# A nanobody against a zinc-ribbon protein, mutation by mutation

The surface this nanobody covers is made of helices, a short stretch of strand and the loops around them. Glutamates give it patches of negative charge, set among tyrosines, a histidine and hydrophobic side chains such as valine, methionine and leucine. It belongs to a zinc-ribbon domain-containing protein from Oscillospiraceae. Every structure and binding outcome here is predicted rather than measured.

Target sequence: MAMNNCPRCGKQIPDAVQACPGCGYVLEEYKVTVQGRHSSAATAVAALREVCGYTPDRAAQVLNAMPEVVYTTAALEEAVHMAQLLSDAGFDVALYGKEGQVCFQRDLKD

Starting nanobody: QVQLVESGGGLVRPGGSLRLSCAASGSGFDYYSVGWYRQAPGKQRELVARIYPGGSTFYADSVKGRFTISRDNAKNAVYLQMNSLKPEDTAVYYCNALRHGYRLLNYWGQGTQVTVSS

The two are predicted to dock like this:
Amino acid sequence: MAMNNCPRCGKQIPDAVQACPGCGYVLEEYKVTVQGRHSSAATAVAALREVCGYTPDRAAQVLNAMPEVVYTTAALEEAVHMAQLLSDAGFDVALYGKEGQVCFQRDLKD
Amino acid sequence: QVQLVESGGGLVRPGGSLRLSCAASGSGFDYYSVGWYRQAPGKQRELVARIYPGGSTFYADSVKGRFTISRDNAKNAVYLQMNSLKPEDTAVYYCNALRHGYRLLNYWGQGTQVTVSS
Repeated sequence: MAMNNCPRCGKQIPDAVQACPGCGYVLEEYKVTVQGRHSSAATAVAALREVCGYTPDRAAQVLNAMPEVVYTTAALEEAVHMAQLLSDAGFDVALYGKEGQVCFQRDLKD
Repeated sequence: QVQLVESGGGLVRPGGSLRLSCAASGSGFDYYSVGWYRQAPGKQRELVARIYPGGSTFYADSVKGRFTISRDNAKNAVYLQMNSLKPEDTAVYYCNALRHGYRLLNYWGQGTQVTVSS
């Protein structure tokens, strides 16, 4: 089993745990991934700027390099919220946790 | 490159209100999403609210309707208005500025204590 060190307290811990057993530091991050779009490049760039703070050039690079992780958070509620915002802006969105893709509602937007 | 200073914490009775401020120094504040997190003793730090560069907001379910996040980019400031405070809101509150790009830029303030008690 692969081991890592907790970034907060330094205790050696297995890669698969969700929280450090020594200090409670949350190790799992949700990754919001864009993997395609239905909207114009201008609309997609505006969305990445407004929601994620990208410069126009960086947003354009994301569009050319999908699939890309564009946002991470430890809070599942925020991850779902972000996925909804990007889906509403025309992106195909996948949400990943540490153990793979997180199942969320179909209506989150295809 | 971005420094964050929180203020406005204190002791308040249940049902009371406080307004937290997060003052930022540094450039490019308009491009950051700014969030308020809180950490109670023995608990993990949790996201309470975030305001994104375009002005949209996120609130944790536990604070919806009671807390309001806002930003004033001219003053490089973000505010958390906390109304109808409960003992469960007692925590250290942290301001966080976050920007995604080639690399994650992630800055934290030092925290301000909020105590809700009789």

Residues are numbered sequentially along each chain, not by an antibody scheme. At the start, the binder's CDR2 region lies against target E50, E77, E78, H81 and M82, while CDR3 reaches target G53, Y54, R58, Q61 and Y71. Each variant is built from, and compared with, the best design so far, called the parent sequence.

## S to D at position 33

With S to D at position 33, in CDR1, predicted binding is much weaker. The binder's serine only grazes target Y71, and the aspartate variant cannot be placed on the target with confidence. One possible reason is that a charged group is costly to shield from water beside an aromatic ring. The parent sequence keeps its serine.

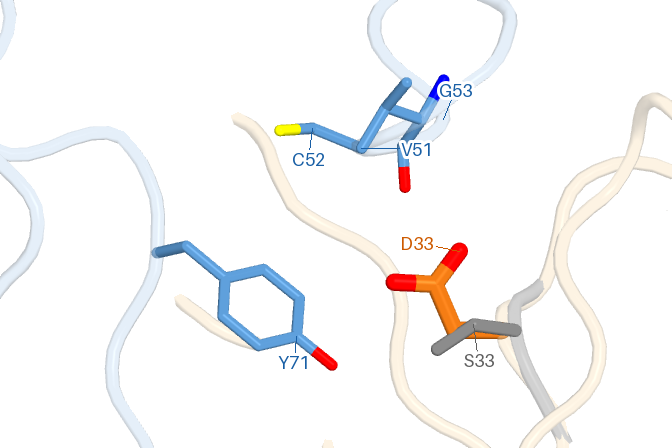
S to D at position 33, overlaid on the parent's pose, with the old side chain gray, the new one orange and target V51, C52, G53 and Y71 blue. Throughout, dashed lines are the polar contacts of just the one model drawn; only those that persist from model to model count as bonds in the text.

## Y to L at position 59 and Y to G at position 102

This variant combines Y to L at position 59 with Y to G at position 102, and it is predicted to bind more tightly. Binder position 59, in CDR2, makes no consistent target contact as either residue. In CDR3, Y102 rests against target R58 and hydrogen bonds to target Q61, whereas glycine only brushes target Y54 and R58. Binder H100 also stops packing against target Y54.

These lost contacts do not explain the gain. Glycine may let the loop relax, but neither mutation is tested alone, so neither can take the credit. Both enter the parent sequence.

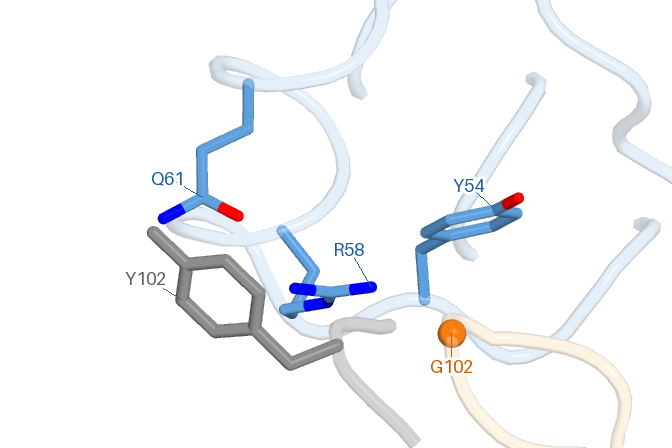
Y to G at position 102, with target Y54, R58 and Q61.

## F to Y at position 58

Computed binding goes down sharply with F to Y at position 58. This CDR2 phenylalanine lies against E77, E78 and H81 on a target helix, and with tyrosine no reliable binding pose emerges. The only addition is a hydroxyl, which suggests that the tip of the ring has little room or no suitable partner for a polar group. F58 stays.

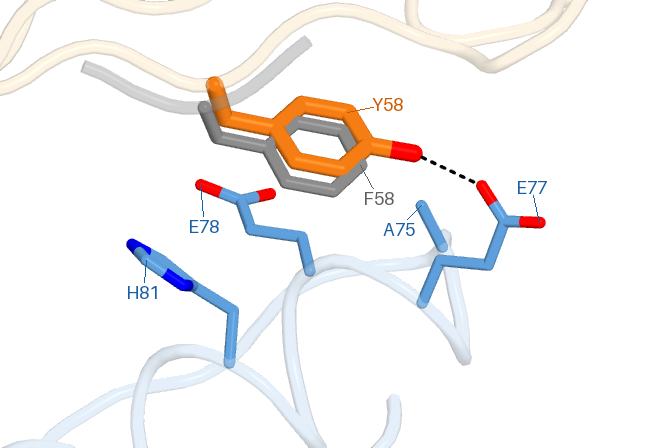
F to Y at position 58, beside target A75, E77, E78 and H81.

## Y to I at position 31

After Y to I at position 31, predicted affinity is far lower. Both side chains at this CDR1 site make only glancing contact with target G53, and the differences appear elsewhere. Binder R99 loses its hydrogen bond to the backbone of target G53, binder D61 comes off target E77, and binder P53 gains packing against target G53.

Isoleucine branches close to the backbone and may disturb how the loops sit together. The mutation is dropped.

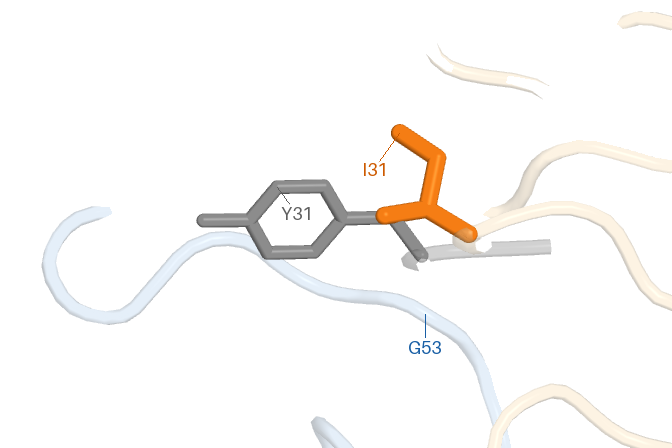
Y to I at position 31, near target G53.

## Y to F at position 52

The variant with Y to F at position 52 is predicted to bind much more weakly. In the parent sequence, this CDR2 tyrosine nestles among target V51, Y71, H81, M82 and L85 and hydrogen bonds to target E78. With phenylalanine, the nanobody has no dependable placement.

The ring is still there and only the hydroxyl is missing, so the bond to target E78 appears to matter a great deal. Y52 is retained.

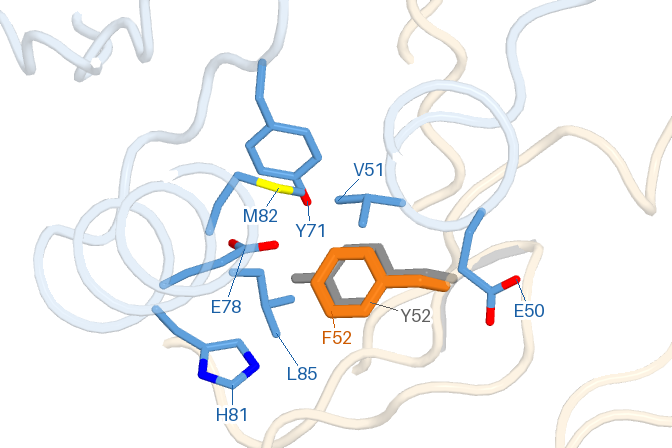
Y to F at position 52, among target V51, Y71, E78, H81, M82 and L85.

## Y to K at position 52 and T to V at position 57

Pairing Y to K at position 52 with T to V at position 57 makes predicted binding far weaker. The parent has Y52 in its largely hydrophobic pocket and a backbone hydrogen bond from binder T57 to target H81. The variant gives no trustworthy pose to compare.

Lysine could in principle pair with target E78, but a flexible, charged chain is probably a poor substitute for a ring. The valine's share cannot be separated out, and neither mutation is kept.

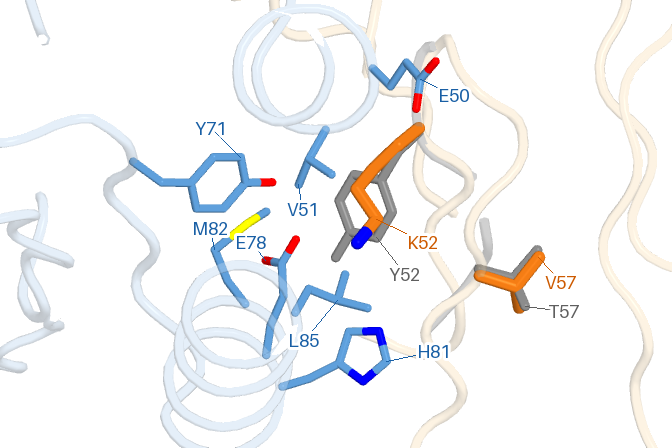
Y to K at position 52 and T to V at position 57, overlaid on the parent's pose near target V51, E78, H81 and M82.

## Y to F at position 52 and G to A at position 102

When Y to F at position 52 comes with G to A at position 102, predicted affinity is much lower. Binder G102 only skims target Y54 and R58, while binder Y52 carries the hydrogen bond to target E78. The double variant's placement is uncertain.

Phenylalanine alone already causes a large predicted drop, so this says little about alanine except that it offers no rescue. The parent sequence is unchanged.

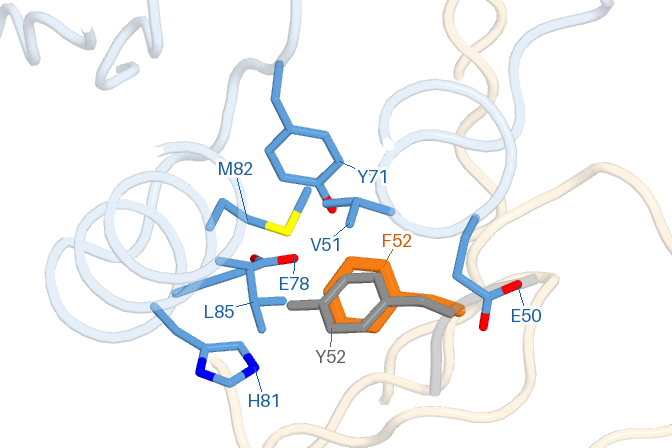
Y to F at position 52 in the double variant, with target V51, Y71, E78, H81, M82 and L85.

## Y to V at position 52

Y to V at position 52 sends computed binding down steeply, and no convincing complex forms. Valine is hydrophobic, but it is likely too short to span target V51, Y71, H81, M82 and L85 as tyrosine does. Its side chain also cannot hydrogen bond to target E78. The tyrosine stays.

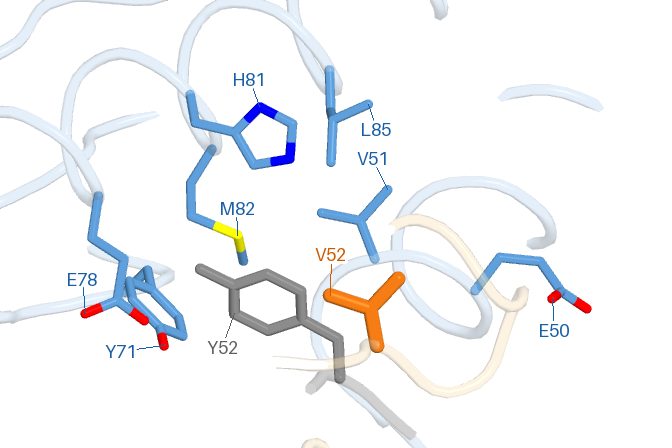
Y to V at position 52, facing target V51, Y71, E78, H81, M82 and L85.

## Y to L at position 31 and G to A at position 101

With Y to L at position 31 and G to A at position 101, the nanobody is predicted to bind far more weakly. Leucine grazes target G53 just as tyrosine does. In CDR3, G101 lightly touches target C52, G53, Y54 and R58, but alanine retains only the touch on R58. Binder S33 gains a hydrogen bond to target Y71.

The added methyl may hold CDR3 away from the target loop, although this variant alone cannot assign the blame. Both mutations are set aside.

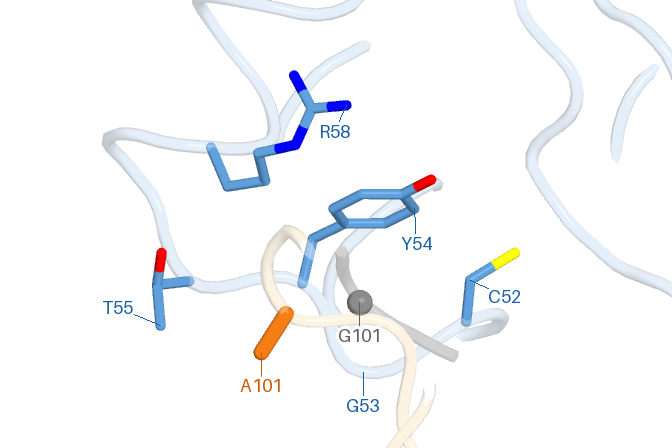
G to A at position 101, with target C52, G53, Y54, T55 and R58.

## F to I at position 58

With F to I at position 58, predicted binding is much weaker. The parent's ring spreads across target E77, E78 and H81, whereas the isoleucine variant finds no reliable pose. Hydrophobicity alone seems insufficient. Taken with the tyrosine result, this suggests a site suited to a flat ring without a polar tip, and F58 remains.

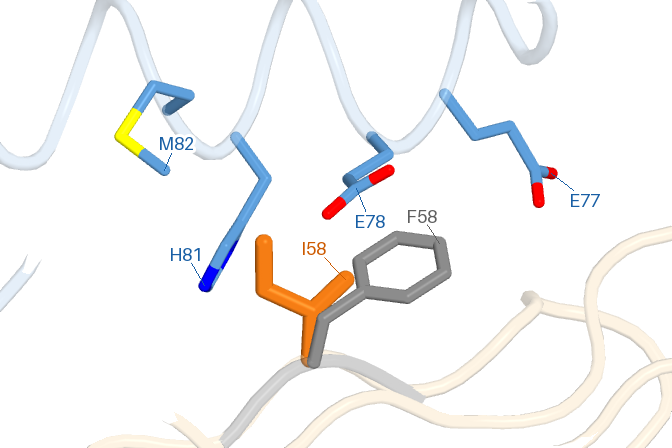
F to I at position 58, overlaid on the parent's pose beside target E77, E78, H81 and M82.

## Y to L at position 52 and N to S at position 106

For Y to L at position 52 together with N to S at position 106, computed binding goes far down. Binder N106, in CDR3, has no regular target contact in the parent, and the variant cannot be positioned confidently.

Leucine lacks both the ring that fills the pocket and the hydroxyl that reaches target E78. That makes it the likelier cause, though the serine is not tested separately. Neither is carried forward.

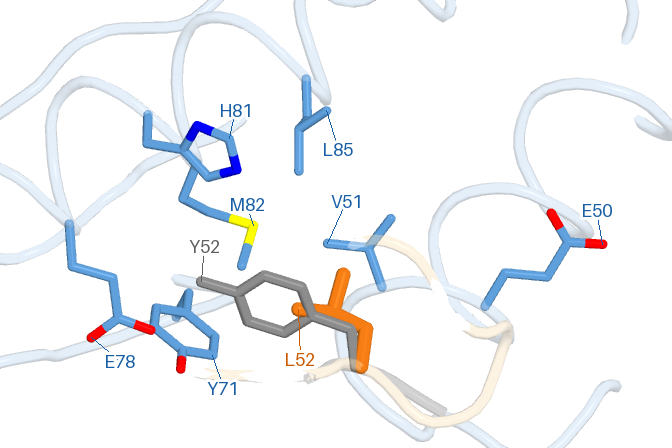
Y to L at position 52, overlaid on the parent's pose among target V51, Y71, E78, H81, M82 and L85.

## P to K at position 53

The variant with P to K at position 53 is predicted to bind more weakly. This CDR2 proline sits against target E50 and V51. Lysine still packs against target E50 and adds a salt bridge and a backbone hydrogen bond to it, but it leaves target V51 and approaches the like charge of target R49. The pose shifts, binder G54 gains a backbone hydrogen bond to target E50, and binder D61 loses its packing against target E77.

Repulsion and the loss of proline's rigidity may outweigh the new bonds. The parent sequence keeps P53.

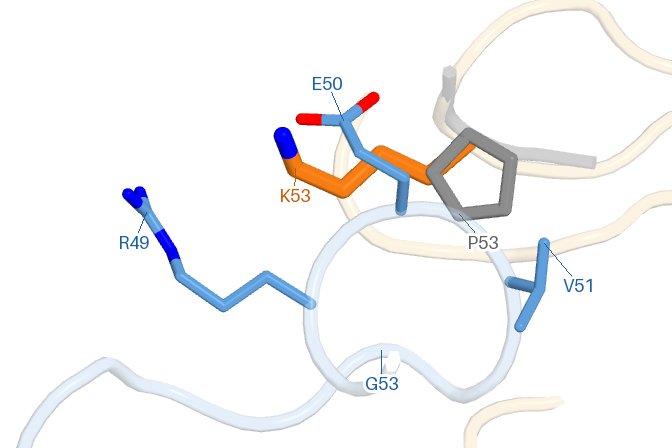
P to K at position 53, with target R49, E50, V51 and G53.

## L to R at position 98

With L to R at position 98, predicted affinity is higher. The CDR3 leucine leans on target Y71, whereas arginine forms a salt bridge with target E28 and a hydrogen bond to the backbone of target T72. The nanobody shifts, and binder R50 gives up a hydrogen bond to target Y71.

Arginine's length and charged tip plausibly let it use polar partners that leucine cannot. R98 joins L59 and G102 in the parent sequence.

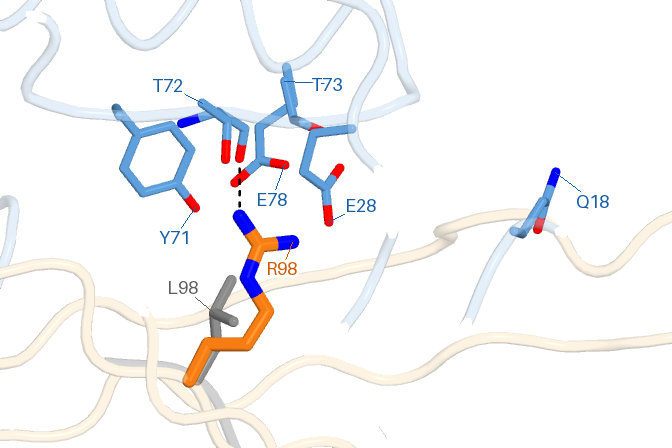
L to R at position 98, with target Q18, E28, Y71, T72, T73 and E78.

## G to A at position 54

With G to A at position 54, in CDR2, computed binding goes down. Both residues make a backbone-to-backbone hydrogen bond with target E50, and alanine adds packing against it, so the contacts do not account for the loss. The turn may prefer a backbone shape that glycine adopts more easily. G54 is kept.

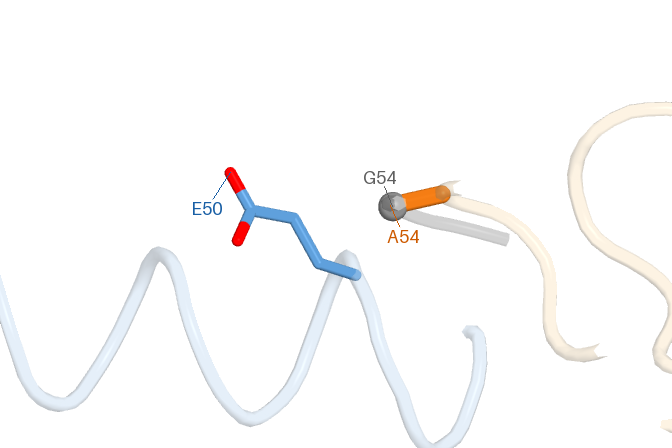
G to A at position 54, next to target E50.

## Y to L at position 31

On its own, Y to L at position 31 leaves predicted binding about the same. Either residue just brushes target G53. As the pose shifts, binder R50 regains its hydrogen bond to target Y71 and binder H100 settles against target V70.

Leucine's tolerance fits the idea that isoleucine's branching is the trouble here, and it points to A101 as the cause of the earlier paired loss. Both inferences are tentative, because the parent sequence now carries R98. Y31 stays.

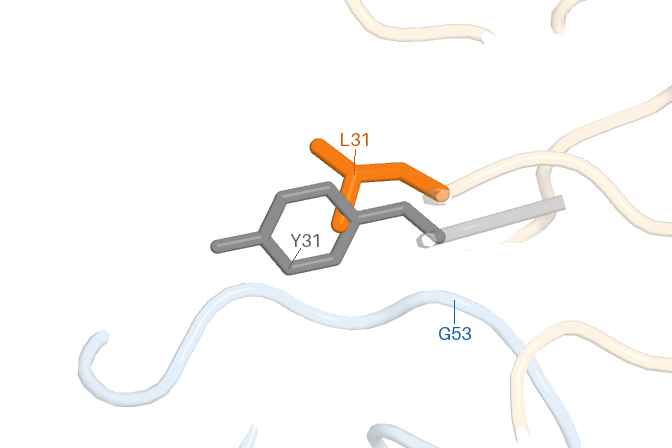
Y to L at position 31, near target G53.

## H to N at position 100

H to N at position 100 leaves predicted affinity essentially unchanged. The CDR3 histidine rests on target Y71, hydrogen bonds to the side chain and backbone of target T72, and shares a backbone hydrogen bond with target C52. Asparagine instead lies against target Y54, in a shifted pose where binder P53 loses its packing against target V51.

The loop may have more than one comparable arrangement, so a well-connected residue need not be indispensable. The parent sequence keeps H100.

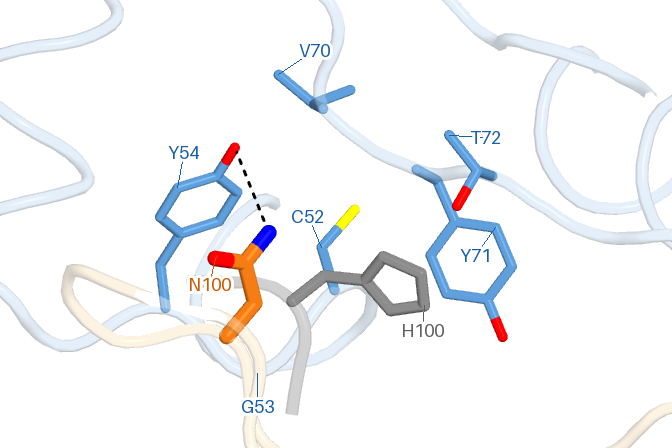
H to N at position 100, with target C52, G53, Y54, V70, Y71 and T72.

## The resulting design

The best design carries Y to L at position 59, L to R at position 98 and Y to G at position 102. Its predicted binding is far stronger than that of the starting nanobody, and its interface is modelled with confidence.

Final nanobody: QVQLVESGGGLVRPGGSLRLSCAASGSGFDYYSVGWYRQAPGKQRELVARIYPGGSTFLADSVKGRFTISRDNAKNAVYLQMNSLKPEDTAVYYCNARRHGGRLLNYWGQGTQVTVSS

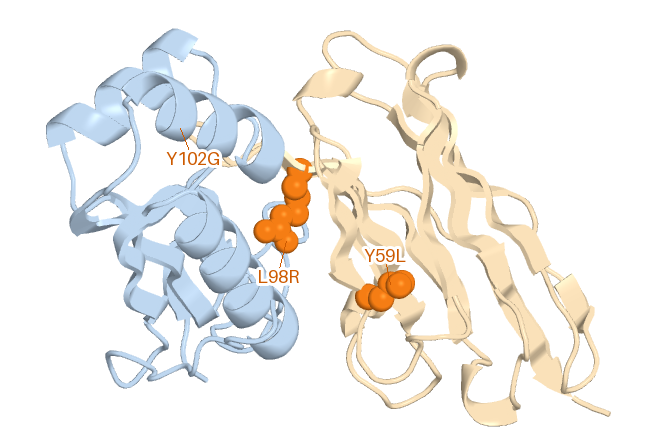
The final complex, with the target pale blue, the binder pale orange and the side chains that differ from the start as orange spheres.

## What this target wants from a binder

The predictions favor an aromatic CDR2 core against the target's helices. Binder position 52 needs tyrosine, apparently for both its ring in the hydrophobic pocket and its hydroxyl at target E78, which also forms a salt bridge with binder R50. Position 58 does best as phenylalanine, and the turn beside target E50 prefers the binder's P53 and G54.

In CDR3, the predictions favor arginine at position 98, within reach of target E28 and the backbone of target T72. Glycine looks the safer choice at binder position 101, whose backbone bonds to target C52 in the final complex. Position 100 accepts histidine or asparagine, and glycine at 102 is favored in combination with leucine at 59.

The binder mutations to avoid, by these predictions, are replacements of Y52 or F58, aspartate at 33, isoleucine at 31, and lysine at 53 or alanine at 54, even though those last two add contacts with the target.